# Mutating a minibinder against a Kiloniella PAS domain-containing protein

Target, a PAS domain-containing protein from Kiloniella: MKSVSSLGFTSPRCQRLHDYWWELKYSCGQTVPKKSDFNPAAIKDILSHILIHDLSKPGQSLLRLAGTGIVDRLGFDPTGRDYVEFVAEDRRDAAYNELYKVASFPCGMRVILEGRYQSGLVHISESVGYPLCSDSGDYHFLVFIDDVLENIEWHQSPDKQLNYSKVNQRDYIDIGFGTPLSD

Starting binder: MLTEEEALDREAKRLMREMSPEELEEIRKKVREKYRELGVDLSDEDVREIILSDLRDALARRRKN

Structure prediction before any mutation:
Amino acid sequence: MKSVSSLGFTSPRCQRLHDYWWELKYSCGQTVPKKSDFNPAAIKDILSHILIHDLSKPGQSLLRLAGTGIVDRLGFDPTGRDYVEFVAEDRRDAAYNELYKVASFPCGMRVILEGRYQSGLVHISESVGYPLCSDSGDYHFLVFIDDVLENIEWHQSPDKQLNYSKVNQRDYIDIGFGTPLSD
Amino acid sequence: MLTEEEALDREAKRLMREMSPEELEEIRKKVREKYRELGVDLSDEDVREIILSDLRDALARRRKN
Repeated sequence: MKSVSSLGFTSPRCQRLHDYWWELKYSCGQTVPKKSDFNPAAIKDILSHILIHDLSKPGQSLLRLAGTGIVDRLGFDPTGRDYVEFVAEDRRDAAYNELYKVASFPCGMRVILEGRYQSGLVHISESVGYPLCSDSGDYHFLVFIDDVLENIEWHQSPDKQLNYSKVNQRDYIDIGFGTPLSD
Repeated sequence: MLTEEEALDREAKRLMREMSPEELEEIRKKVREKYRELGVDLSDEDVREIILSDLRDALARRRKN
């Protein structure tokens, strides 16, 4: 049986990751595809926009991978840091809890994000993500793509580093186990 | 229309061709190391495509500012 989200993605790159994750699930007969089966060569056209989160440590979403295009856009490499550090201060507990739902249901998640930079630049991006199974059988790895839909600011200063991000819209994607309540 | 995308691609390819062998090899090593987390070695062509994609994105950001 194949479950396909009825959500329309604005970003073709988000659609590409969505399609690839479902292809892995379907072709390998796995409840949640293994991280070890996630082949970068098969998605090289979107790889620069990929993030890998590791939720093994409670309360932390460790970034194991931030694609080269994300690093360029952010102005620094967030690999090795807790994703929550980059979320608007009043949204940090919620952000972790929402990522944990992706791992724990499990389910997919699609968000529209607003990234605010020290320069005053604002990015609007679409992100979609799904759990990946570790070699030990848990679902604490998450793969997300983050693709910029538009820039709202057309005047910039030289200081381009990300200040914080926040979620403008969130939708969960049922992968066979239902979804949490959206709010 | 499509001319901006073609112009970005052409400029990215030109920048890659103008890199010294040492510069290019350093970037290739960084790309391979970055994506080793996923456990699969990228071919030389895969790495080339990633580098070109990154160059195009960077050029697009700079032209709009």

Every structure here, and every verdict on whether binding rises, falls or holds, is computed rather than measured.

## Step 1

Does the target gain a stronger partner if the binder changes E to T at position 37, I to K at 50, D to V at 54 and N to I at 65?

Prediction: no, a far weaker one.

No reliable pose emerges. Before, the binder's loop residue E37 forms salt bridges with target K35 and R64, and its D54, in helix 3, hydrogen-bonds to target S48 and T68. Threonine lacks the charge and valine the polar group, but no single mutation can be blamed.

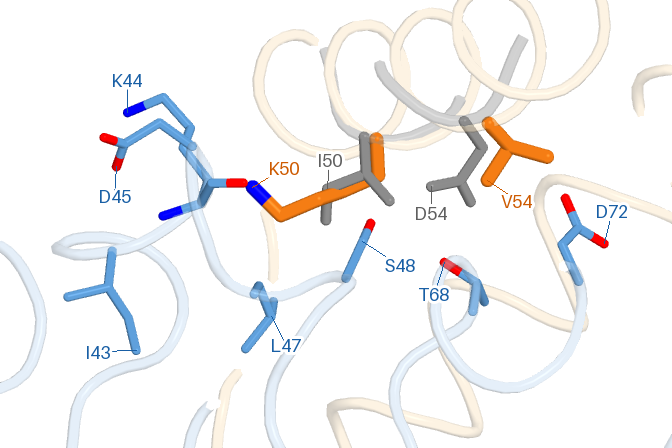
Binder K50 and V54 overlaid on the earlier pose near target K44, S48 and T68, with old side chains gray, new ones orange and target residues blue. Only one of the repeated predictions is pictured each time, with dashes for its possible hydrogen bonds; a bond that most other predictions lack is treated as absent in the text.

## Step 2

Is binding improved by Y to H at position 35, L to K at 42, E to R at 49 and A to I at 58?

Prediction: no, a large regression.

Again the placement is uncertain. Binder Y35, in helix 2, originally rests against target L47, L65, G67 and T68, which a smaller histidine may cover poorly. Positions 42 and 49 also bring positive charge toward target K44. These causes cannot be separated.

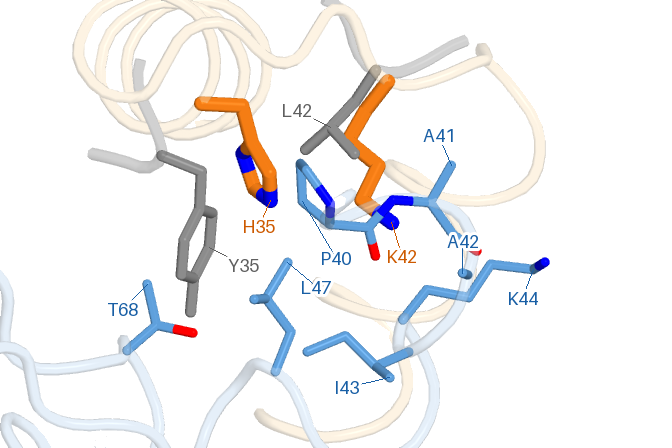
Binder H35 and K42 overlaid on the earlier pose near target P40, K44, L47 and T68.

## Step 3

Would swapping L to I at position 42 improve our hit?

Prediction: no, a setback.

In the binder's loop, leucine touches target P40. Isoleucine, branching nearer the backbone, holds no steady contact, and binder E37 loses its salt bridge to target K35. Shape seems to matter here.

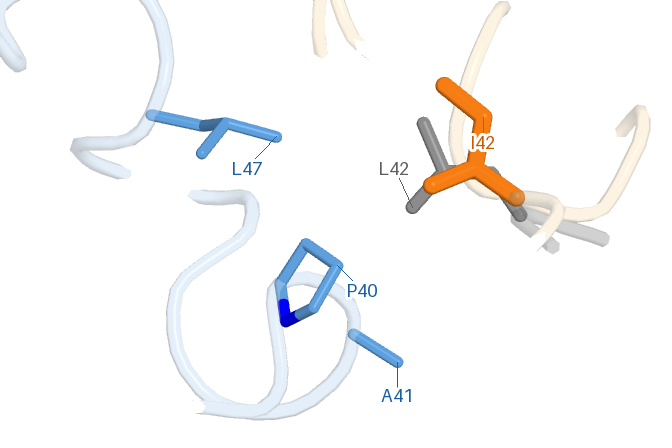
Binder L to I at position 42, near target P40, A41 and L47.

## Step 4

Is binding weaker or stronger with K to I at position 34, L to V at 42, D to E at 54 and D to N at 57?

Prediction: much weaker, most likely.

The model finds no dependable arrangement. Binder K34, in helix 2, originally pairs with target D77 and hydrogen-bonds to target T79 and the A66 backbone. An isoleucine side chain can do none of this, though the other mutations may contribute.

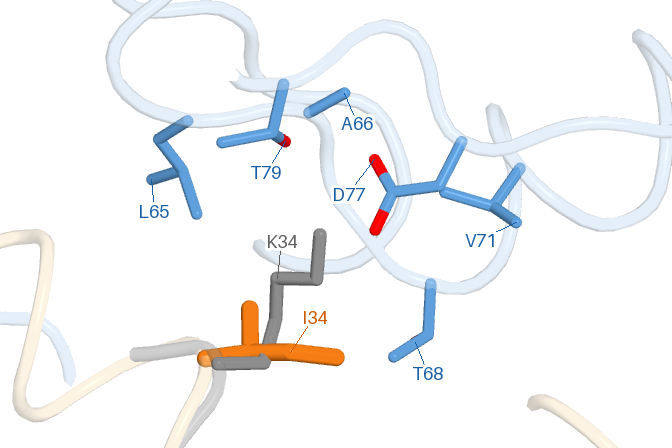
Binder I34 overlaid on the earlier pose near target A66, D77 and T79.

## Step 5

Does I to Y at position 50 make a stronger partner?

Prediction: no, a far weaker one.

Binder I50, in helix 3, only grazes target K44, L47, S48 and T68, yet tyrosine leaves no convincing pose. The ring probably lacks room: light contact need not mean empty space.

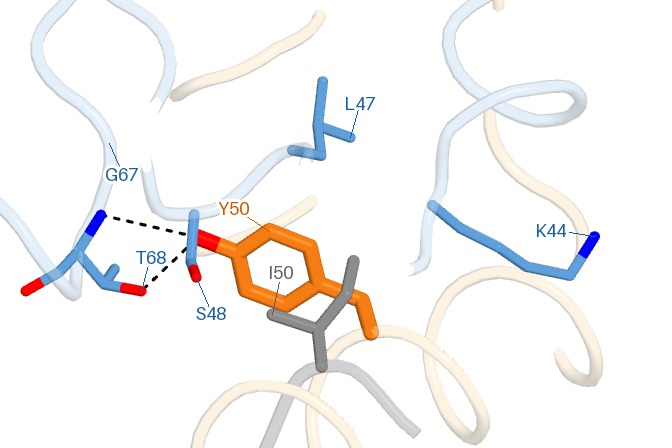
Binder I to Y at position 50, near target K44, L47 and T68.

## Step 6

Is D to N at position 54 an improvement?

Prediction: no, a regression.

Asparagine keeps the hydrogen bonds to target S48 and T68 but no longer presses against T68. Farther away, binder E37 loses its hold on target K35. The charge may help seat the binder, although the contacts do not show how.

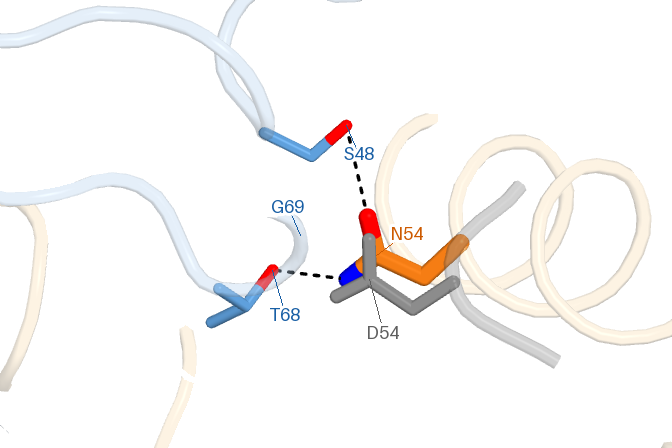
Binder D to N at position 54, near target S48, T68 and G69.

## Step 7

Would V to T at position 40 improve our hit?

Prediction: yes, an improvement.

Valine in the binder's loop touches target P40, whereas threonine makes no lasting contact. Binder E37 newly meets target L65, so the loop may settle differently, but this hardly explains the gain. T40 is carried into the running best.

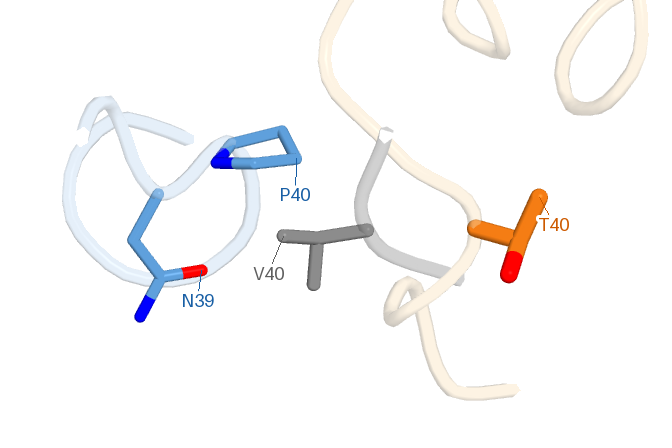
Binder V to T at position 40, near target N39 and P40.

## Step 8

Does L to Y at position 38 weaken or strengthen binding?

Prediction: it most likely weakens it.

The binder's L38 lies against target P40, I52 and L65, a hydrophobic patch. Tyrosine leaves P40, reaches target K35 and R64, and hydrogen-bonds to the R64 backbone. Binder E37 loses K35, so the ring may be displacing a useful neighbour.

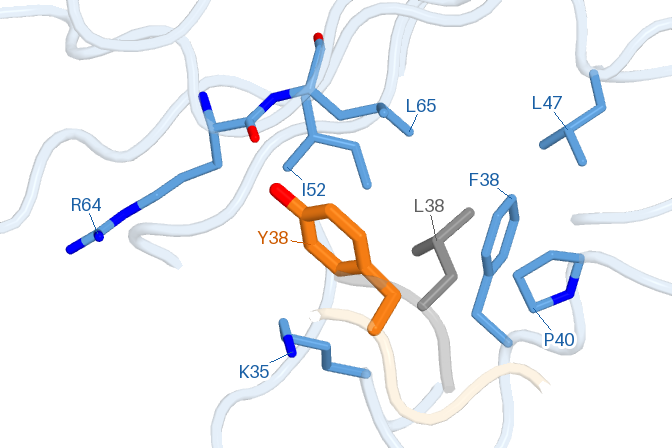
Binder L to Y at position 38, near target K35, P40, I52, R64 and L65.

## Step 9

Do we get a stronger partner from L to Y at position 38 with D to E at 46?

Prediction: no, a far weaker one.

Y38 again misses target P40, and binder E37 again loses target K35. In helix 3, E46 still touches target K44 but lacks the salt bridge D46 makes, which plausibly deepens the loss.

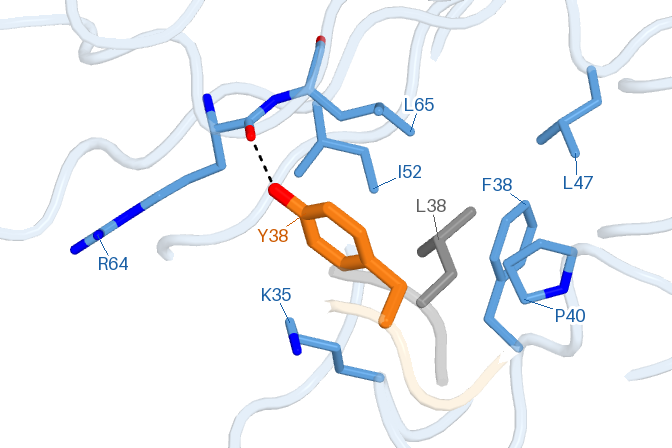
Binder L to Y at position 38, near target K35, I52, R64 and L65.

## Step 10

Does L to V at position 15 improve binding?

Prediction: no, it is about the same.

Neither side chain, in the binder's helix 1, steadily contacts the target, which likely explains the indifference. The running best keeps L15.

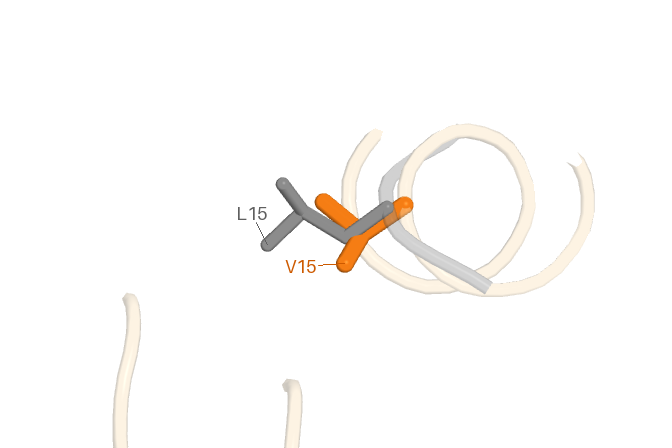
Binder L to V at position 15, with no target residue close enough to draw.

## Step 11

Would E to G at position 37 with S to T at 43 improve our hit?

Prediction: no, a setback.

Glycine gives up the salt bridges to target K35 and R64, and binder L38 slips off target I52. Loop position 43 has no steady contact either way, making glycine the likelier cause, though this is unproven.

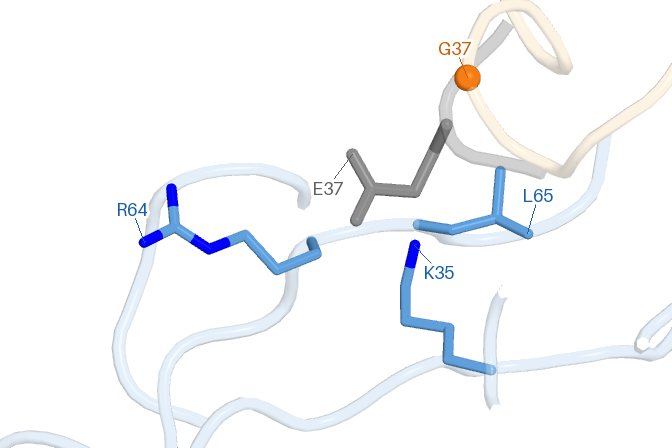
Binder E to G at position 37, near target K35, R64 and L65.

## Step 12

Is binding weaker or stronger with S to A at position 53?

Prediction: weaker, most likely.

In helix 3, serine merely brushes target R13 and D45, and alanine brushes K44 and D45. Binder I50 even gains contact with target L47. The contacts leave this loss unexplained.

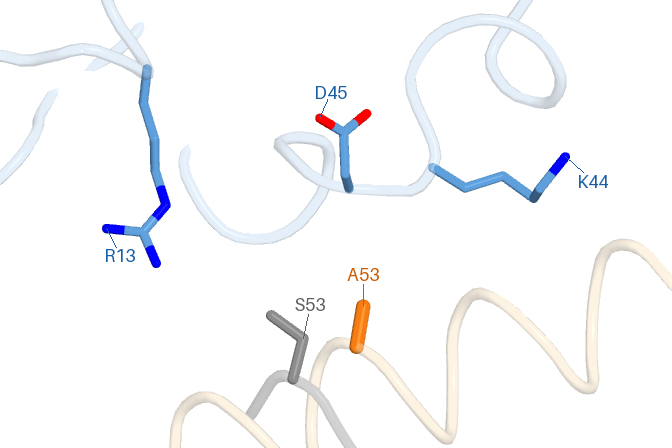
Binder S to A at position 53, near target R13, K44 and D45.

## Step 13

Does a stronger partner come from L to Y at position 38, T to P at 40, D to E at 46 and D to E at 54?

Prediction: yes, a stronger partner.

The pose shifts. Y38 now covers target K35, P40, I52 and L65, while the binder's P40 meets target N39. Binder G39 gains backbone hydrogen bonds to target K35 and F38. E46 trades target K44 for A41, and E54 keeps a hydrogen bond to target T68 without D54's closeness to the like-charged target D72. Binder K34 loses target T68, D77 and T79.

Y38 and E46 together fare badly in step 9, so context matters. Proline may stiffen the loop into a shape that suits the ring, but its effect is not isolated. All these mutations join the running best.

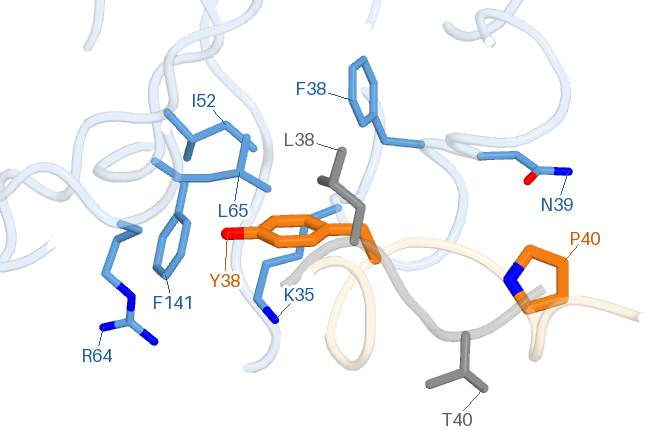
Binder L to Y at position 38 and T to P at 40, near target K35, F38, N39, I52 and L65.

## Step 14

Is S to T at position 43 with S to A at 53 an improvement?

Prediction: yes, an improvement.

T43 stays clear of the target. A53 gives up serine's hydrogen bond to the target K44 backbone but still nestles against that residue. Binder D57 trades a hydrogen bond with target S48 for one with H49 and gains a salt bridge to R13.

Unlike in step 12, alanine now accompanies a gain, perhaps because of the shifted pose or T43. Both mutations are carried forward.

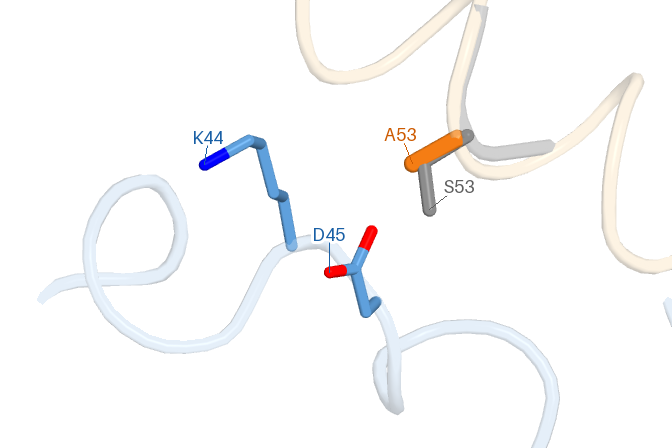
Binder S to A at position 53, near target K44 and D45.

## Step 15

Would E to F at position 54 with D to L at 57 improve our hit?

Prediction: no, a large setback.

F54, like E54, only skims target L47, S48 and T68. L57 forfeits the salt bridge to target R13 and the hydrogen bond to H49. This polar patch probably needs the aspartate, though phenylalanine may share the blame.

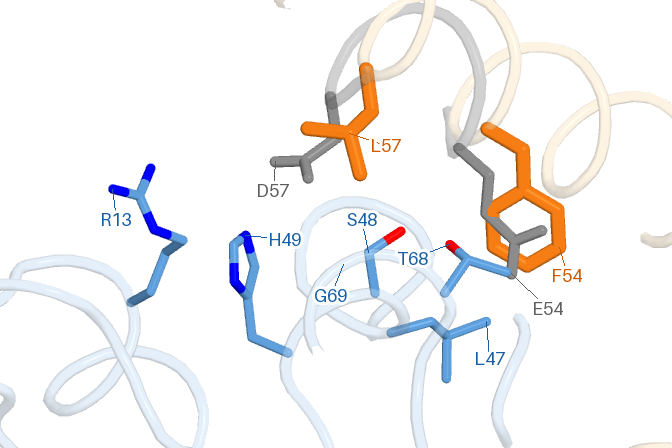
Binder E to F at position 54 and D to L at 57, near target R13, S48, H49 and T68.

## What this target wants

The overall best comes from step 14 and is predicted to bind far better than the start, with a confidently modelled interface.

Its sequence: MLTEEEALDREAKRLMREMSPEELEEIRKKVREKYREYGPDLTDEEVREIILAELRDALARRRKN

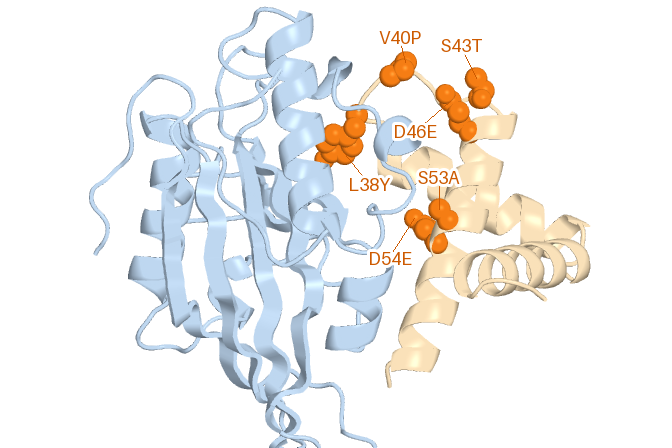
The whole final complex, with the target pale blue, the binder pale orange and side chains that differ from the start as orange spheres.

The predictions favor hydrophobic cover for target P40, L47, I52 and L65, supplied by binder Y35, Y38 and I50, with K34 also leaning on L65. Tyrosine at 38 is favored only alongside P40, E46 and E54, where binder G39 pairs with the target's backbone.

Around that core, they favor complementary charges: binder E37 with target R64, R56 with target D45, D57 with target R13, and R61 with target D72.

They disfavor a bulky ring at binder position 50 and, in the starting pose, isoleucine at 42 or asparagine at 54. Variants that strip the acid from 37 or 57 also fare poorly, though always alongside other mutations. The verdicts on Y38 and A53 reverse with their surroundings, so each is best judged in the design that will carry it.